The site on the small subunit of a Pseudomonadota assimilatory nitrite reductase (NAD(P)H) posed a mixed chemical problem. It combined an exposed β-strand edge with patches of leucine, valine and proline, interspersed with arginines and aspartates. A binder had to satisfy backbone hydrogen bonds and cover nonpolar surface while accommodating charges of both signs. All structures and changes in binding described here came from prediction, and none was measured in the lab.

Target sequence: MSNLATDYPAETTPAHHEDWLPIGHLDDIPRQGARVVARPEGDDIAIFRTADDALFAIGNRCPHQGGPLDQGLVHGHRVTCPLHGWRIQLEQGEAVAPDQGCVPRFPIRRDDRGNLYVRLTPVDAVKDAPET

Starting design, a 91-residue minibinder: MKKLKKNPKVKFFKWILSNGDPVFRILIDFKNKNGIPIRDSILFPKEGLEPPYDSKKNITEEMDFDEFKKEVKETVGDVDIDEILLKLLLQ

The two are predicted to dock like this:
Amino acid sequence: MSNLATDYPAETTPAHHEDWLPIGHLDDIPRQGARVVARPEGDDIAIFRTADDALFAIGNRCPHQGGPLDQGLVHGHRVTCPLHGWRIQLEQGEAVAPDQGCVPRFPIRRDDRGNLYVRLTPVDAVKDAPET
Amino acid sequence: MKKLKKNPKVKFFKWILSNGDPVFRILIDFKNKNGIPIRDSILFPKEGLEPPYDSKKNITEEMDFDEFKKEVKETVGDVDIDEILLKLLLQ
Repeated sequence: MSNLATDYPAETTPAHHEDWLPIGHLDDIPRQGARVVARPEGDDIAIFRTADDALFAIGNRCPHQGGPLDQGLVHGHRVTCPLHGWRIQLEQGEAVAPDQGCVPRFPIRRDDRGNLYVRLTPVDAVKDAPET
Repeated sequence: MKKLKKNPKVKFFKWILSNGDPVFRILIDFKNKNGIPIRDSILFPKEGLEPPYDSKKNITEEMDFDEFKKEVKETVGDVDIDEILLKLLLQ
């Protein structure tokens, strides 16, 4: 399983200074599935669509040993990494106990037509996590 | 009419969970219309069962297409993999 970024074209960098990348349409991502997009630099971003149509964009590299999260099993708002079964909570990008670690989270936006965009600069996952 | 994905690379996998249940996966690497490298991933079965936790390294094996098709039909049931793959190859 390889990193997609090795052949990233220079001419396709985002046109906006805010680094939003078009990533397709909601219909392109099956429920309980994922799409991975390469960045010009850094780990790939996985975009998950849950059974309840929530969308989450997180770094695709499991915090344990780099397993490809997009290839894991999506359940509720979690993904189970295919290497060692670490579960990552998609809203916060955090490993579920007893495991520890996190992955970066990325803002995702949908327009009125269902087109999707991801911001390539991650949010501050720890400081920006919502309080319940 | 949708166009085919450009130069797609398709791989098929079987992932055996620690409880013995198989999960089947299709990966498709391609570039979108903007030249951005994309990977689409789909799993069978699609229903989101929470897998058993274990810390052991799981086994994932690549399969050829004919083997994948046969095993998915035998394990998951009435799934038309040819039709699904054709739909996945469109963008």

In the starting model, the binder's third strand paired with the target's edge strand, with backbone hydrogen bonds from binder P37, R39 and S41 to target A38, V36 and A34, respectively. A long binder loop lay over the region around target L73 and R87. Each trial applied a set of edits to the binder that was best so far, called the parent, and was compared with it.

Trial 1 introduced P37T, R39W and L49Q, and underperformed the parent in silico by a wide margin. Binder P37 had packed against target L4, Y8 and A38, whereas threonine reached only A38. Tryptophan at 39 exchanged contact with target L4 for V36 and D44, and loop position 49 remained marginal. Both edited strand positions kept their backbone hydrogen bonds, yet the pose shifted, suggesting that strand pairing alone could not hold the binder in place.

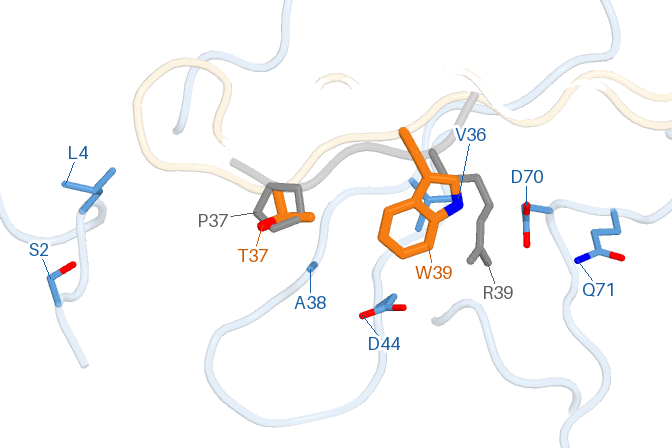
Binder edits R39W and P37T near target L4, V36, A38 and D44, with old side chains in gray, new ones in orange and target residues in blue. Each close-up shows one of several predicted models, with close polar atoms joined by dashes; the text goes by what most predictions agree on, which may be fewer bonds.

In trial 2, P37A, I42V and N58S fell far below the parent in silico. No reliable pose was predicted, so the new contacts could not be read. Each edit shrank an interface residue: binder P37 beside target L4 and Y8, I42 against target P30, and N58, whose backbone bonded to target L83. The combined loss of packing surface was a plausible cause.

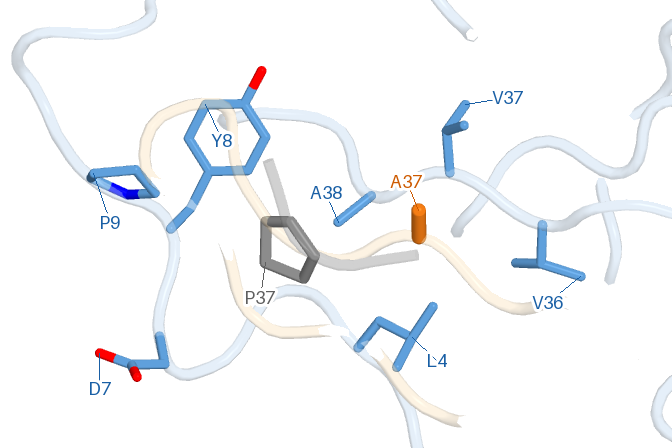
Binder edit P37A, laid onto the earlier design's pose, near target L4, Y8 and A38.

Trial 3 paired P51G with N58L and roughly matched the parent in silico. Glycine gave up the loop proline's packing on target L73 and T80 and its backbone hydrogen bond to target R87. Leucine at 58 replaced the backbone bond to target L83 with nonpolar contact on target P82. Either the loss and gain offset each other or neither mattered much. The starting design remained the parent.

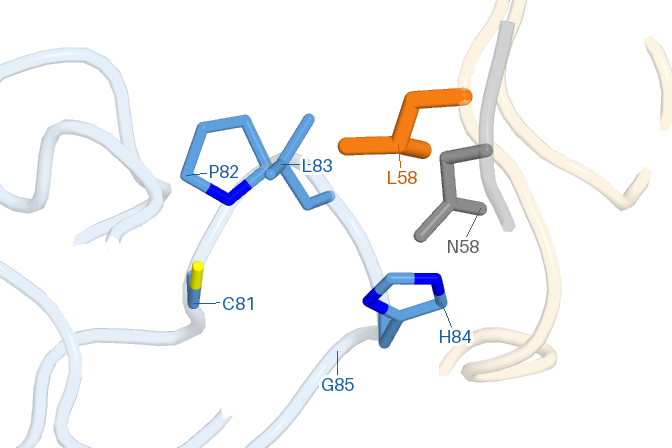
Binder edit N58L near target P82, L83 and H84.

With W15I, V23Q and Y53E, trial 4 outperformed the parent in silico. The direct contacts did not explain this. Binder W15, on the first strand, had covered target G72, L73 and P82, while isoleucine made no lasting contact. Glutamine at 23, on the second strand, only grazed target L73. Loop residue Y53 had engaged target P98 and D99, and the glutamate instead lay at the fringe of target R87.

Elsewhere, binder R39 gained packing on target V36, and binder K57 a backbone bond to target L83. Removing two bulky aromatics may have let the binder settle differently, but no edit could be credited alone. All three were carried forward.

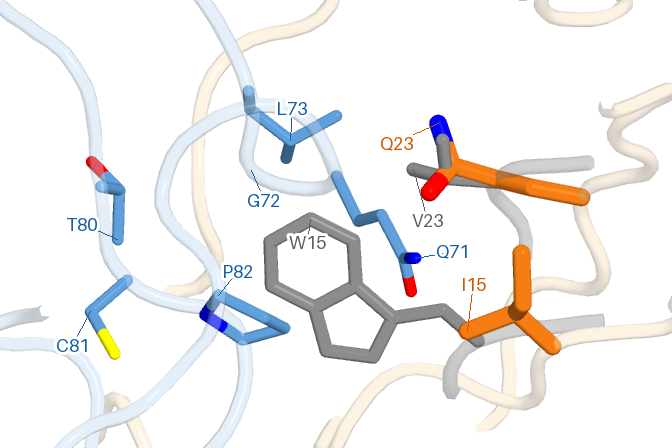
Binder edits W15I and V23Q near target G72, L73 and P82.

Trial 5 combined D29P, N32D and L43S, and the design underperformed heavily in silico. Binder D29, on the second strand, had hydrogen-bonded to target S2 and packed on target L4, and proline did neither. Positions 32 and 43 had made only glancing contacts. The pose moved, and binder K31 lost its hold on target D7. Because proline lacks a backbone NH, it may have disturbed the binder's own sheet.

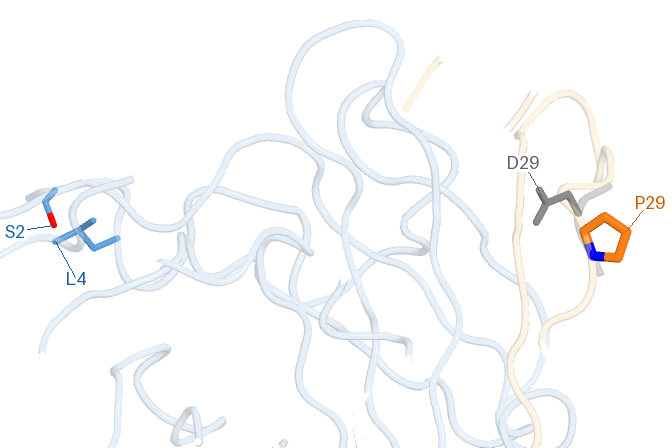
Binder edit D29P near target S2 and L4.

The edits of trial 6, P37Y and D40E, also left the design far behind the parent in silico. Tyrosine retained packing on target L4 and Y8 and the backbone bond to target A38, and glutamate kept the salt bridge that binder D40 had made with target R35. However, binder K31 lost contact with target D7, and binder D29 came close to that like charge. The larger side chains may have preserved their own contacts at the expense of the surrounding fit.

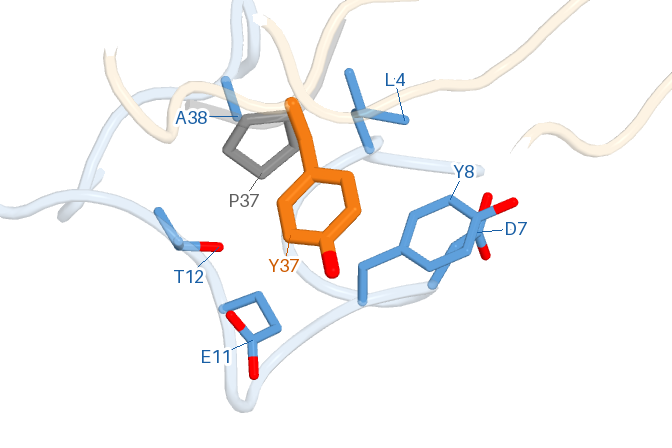
Binder edit P37Y near target L4, D7, Y8 and A38.

Trial 7 tested D40K with S55L and produced a large underperformance in silico. The complex could not be modelled with confidence. Binder S55 had only skirted target H84 and G85, whereas D40 had been the partner of target R35. Replacing that salt bridge with two facing positive charges was the likelier cause, although it was not tested alone.

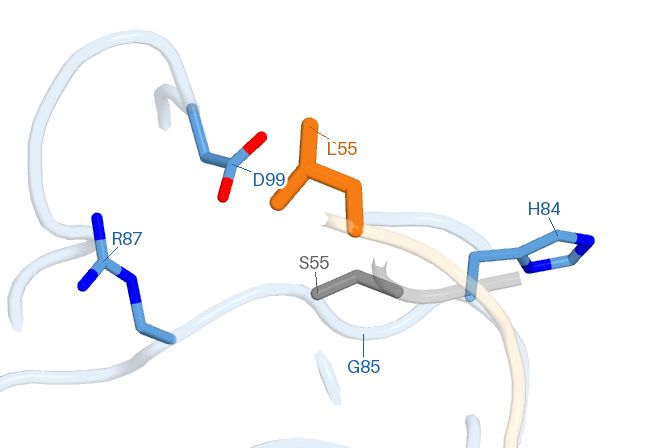
Binder edit S55L near target H84, G85 and R87.

In trial 8, F30W and K57I outperformed the parent in silico. Tryptophan on the second strand, like phenylalanine before it, made only slight contact with target R35. Loop position 57 changed more: lysine had packed on target L83 and bonded to its backbone, while isoleucine packed on target L73 and P82. Binder L17 also reached target L73, and binder L27 regained target Q71. A branched hydrocarbon suited the nonpolar patch once covered by binder W15, which offered a reasonable explanation, though F30W may have contributed. Both edits entered the parent.

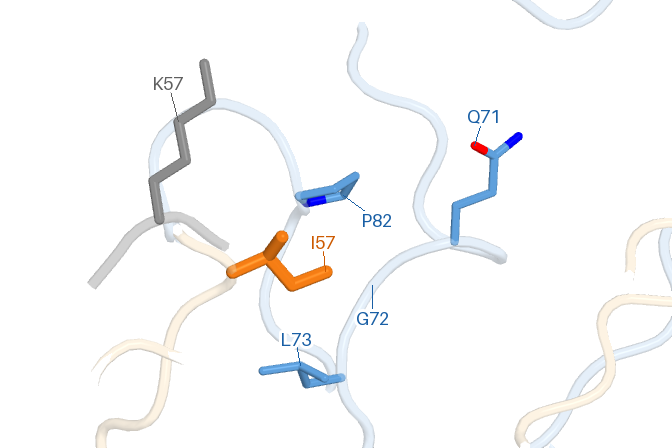
Binder edit K57I, with the old binder laid onto the new pose, near target L73 and P82.

Trial 9, comprising F13K, D40Y and F44L, underperformed this new parent sharply in silico. Lysine at 13 added a hydrogen bond to target Q71, and position 44 stayed out of contact. Tyrosine at 40 packed against target R35 but could not form a salt bridge. Lost charge pairing could account for the result, as could a fold weakened by the removal of two phenylalanines from the binder's strands.

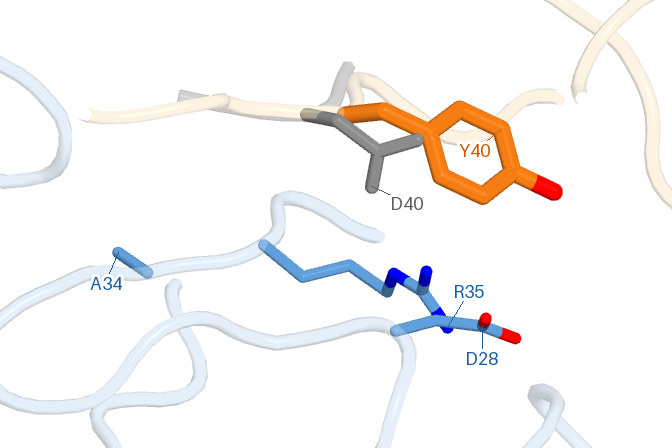
Binder edit D40Y near target D28, A34 and R35.

K31I, N34K and S55V made up trial 10, which fell well short of the parent in silico. No dependable pose emerged. Binder K31 had rested on target D7, an acidic residue better matched by lysine than by isoleucine. Binder N34 sat in the turn before the pairing strand, just brushing target P9, T12 and P22, and S55 was similarly peripheral. An altered turn or the lost lysine may have been responsible.

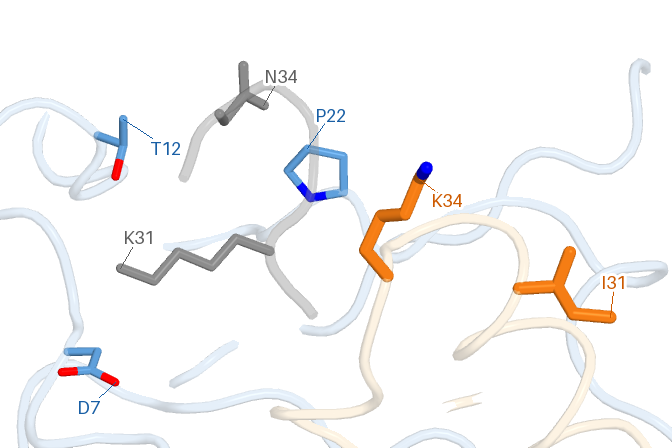
Binder edits N34K and K31I, laid onto the earlier design's pose, near target D7, T12 and P22.

Trial 11 introduced D29V and E50F and performed on a par with the parent in silico. Valine lost what was by then only a faint contact with target L4. In the loop, phenylalanine kept the glutamate's packing on target Q32 and H75 but not its hydrogen bond to the backbone of target G76. Neither acid appeared essential, and the tolerance of valine suggested that any harm from D29P had come from proline itself. The edits were not retained.

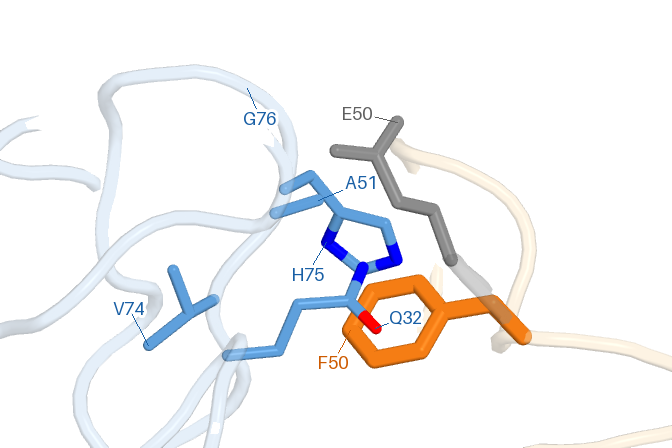
Binder edit E50F near target Q32, H75 and G76.

In trial 12, L27I and G35I underperformed the parent greatly in silico. Binder L27, on the second strand, had packed on target Q71, and its β-branched isomer did not. Binder G35, at the start of the pairing strand, had lain near target D7 and P9, but isoleucine made no stable contact there and the pose shifted. Glycine can adopt backbone angles that are unfavorable for isoleucine, so this position may have mattered for shape rather than contact.

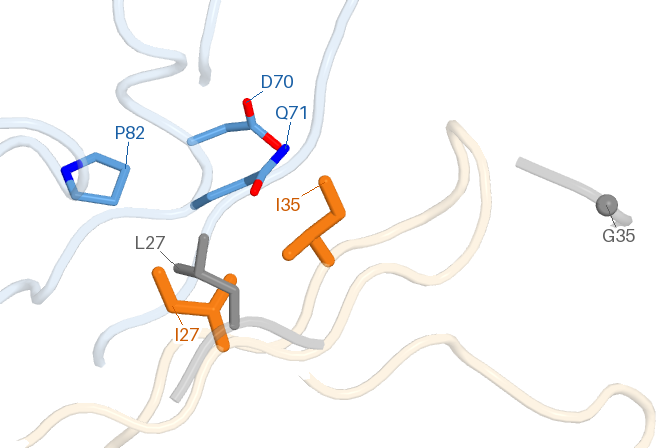
Binder edits G35I and L27I, with the old binder laid onto the new pose, near target D70, Q71 and P82.

Trial 13 combined G35I with P37L and again underperformed by a wide margin in silico. Isoleucine only grazed target A38. Leucine kept the backbone bond to that residue but lost all of the proline's packing on target L4, D7, Y8 and A38, and the intervening binder I36 left target Y8. Hydrophobicity alone evidently did not reproduce the fit of the original glycine and proline.

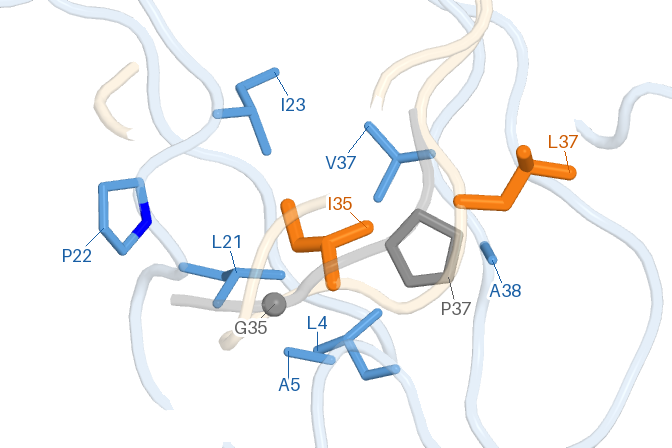
Binder edits P37L and G35I near target L4, L21, V37 and A38.

For trial 14, G35Y and I38Y gave a steep underperformance in silico. Tyrosine at 35 found a new contact with target P40, and tyrosine at 38 packed on target R35 as isoleucine had. The binder nevertheless shifted, and binder L27 lost target Q71. Two large rings on the pairing strand may have prevented it from seating as before.

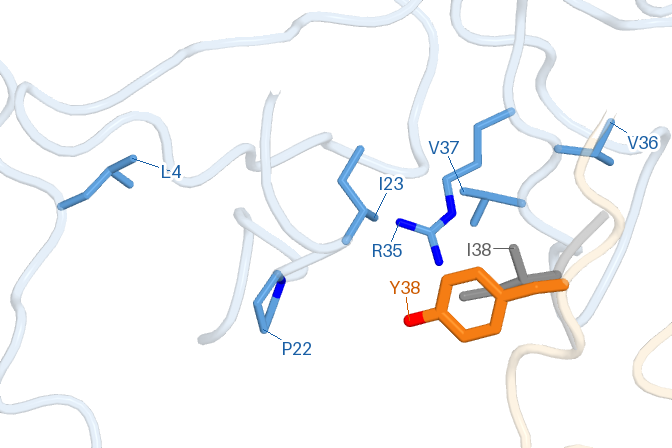
Binder edit I38Y near target R35, V36 and V37.

Trial 15 made S55V, D66E and L89M, and came out about level with the parent in silico. Valine, like serine, lay at the margin of target L73 and T80, while binder helix positions 66 and 89 had no sustained target contact before or after. This tolerance suggested that the decline in trial 10 had stemmed from K31I, N34K or both. The parent was kept.

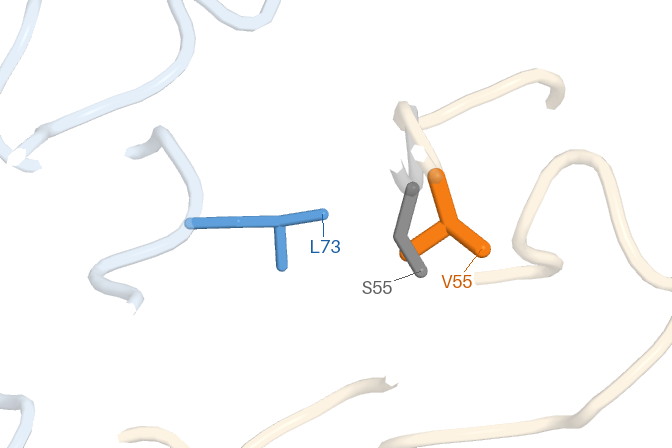
Binder edit S55V near target L73.

With P37A, E53R and D54E, trial 16 underperformed the parent severely in silico. Alanine preserved the backbone bond to target A38 but none of the proline's packing. Binder E53 had packed on target H75, and arginine instead placed a positive charge near target R87. Position 54 lost its slight contact with that same target arginine, and the pose shifted. Reduced packing and charge repulsion were both plausible contributors.

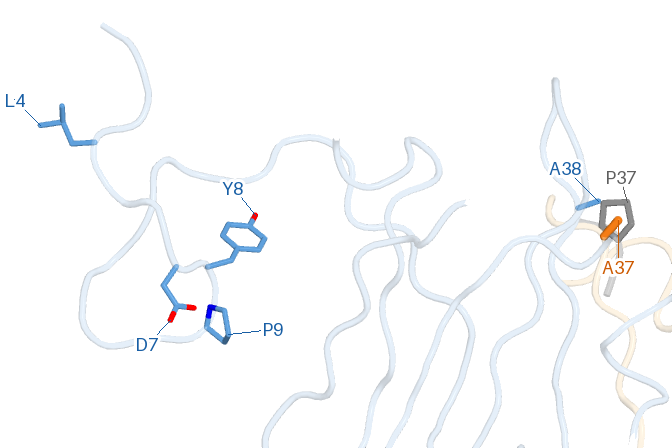
Binder edit P37A near target L4, D7, Y8 and A38.

Trial 17 brought together R25T, L27Y and P37L, and finished far below the parent in silico. The prediction yielded no trustworthy pose. Binder R25 had hydrogen-bonded to the backbone of target D70, Q71 and G72, a reach that threonine was unlikely to match. The other edits altered the packing on target Q71 and around target Y8, so the loss could not be assigned to one position.

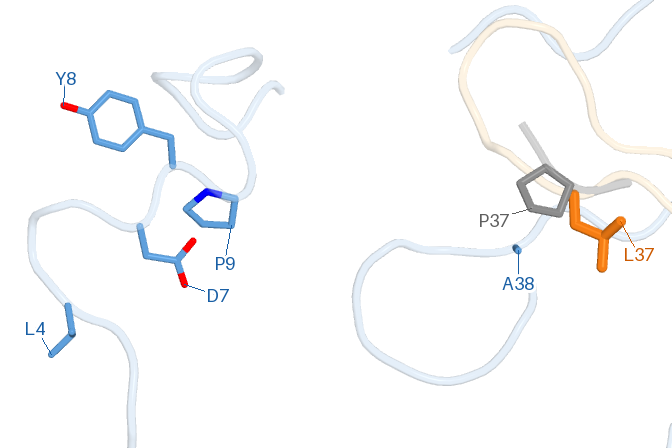
Binder edit P37L near target L4, D7, Y8 and A38.

The best design overall was that of trial 8, which carried W15I, V23Q, F30W, Y53E and K57I. It outperformed the starting design in silico, and its interface was predicted with confidence.

Final sequence: MKKLKKNPKVKFFKIILSNGDPQFRILIDWKNKNGIPIRDSILFPKEGLEPPEDSKINITEEMDFDEFKKEVKETVGDVDIDEILLKLLLQ

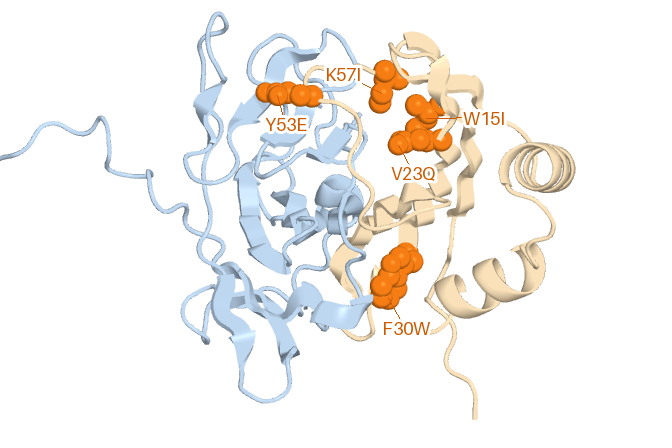
The whole final complex, with the target in pale blue, the binder in pale orange and side chains that differ from the start as orange spheres.

The predictions favored a binder strand paired with target A34, V36 and A38 through binder positions 41, 39 and 37. Along it, they favored glycine at 35, proline at 37 against target L4, D7 and Y8, and aspartate at 40 opposite target R35. Every design that changed one of these three fared far worse, even with glutamate at 40, although other edits always accompanied the change. Binder I36 and I38 supplied flanking packing, and R39 formed a salt bridge with target D70.

Around this strand, the best model placed a long hydrogen-bond donor, binder R25, on the backbone of target D70 to G72, with binder L27 on target Q71 and K31 on target D7. Aliphatic side chains at binder 17 and 57 covered the patch formed by target L73 and P82. Binder positions 50, 51, 55 and 58 and helix positions 66 and 89 tolerated some change without gain. The predictions disfavored designs that added bulk along the pairing strand, put proline at binder position 29, or introduced positive charge facing target R35 or R87.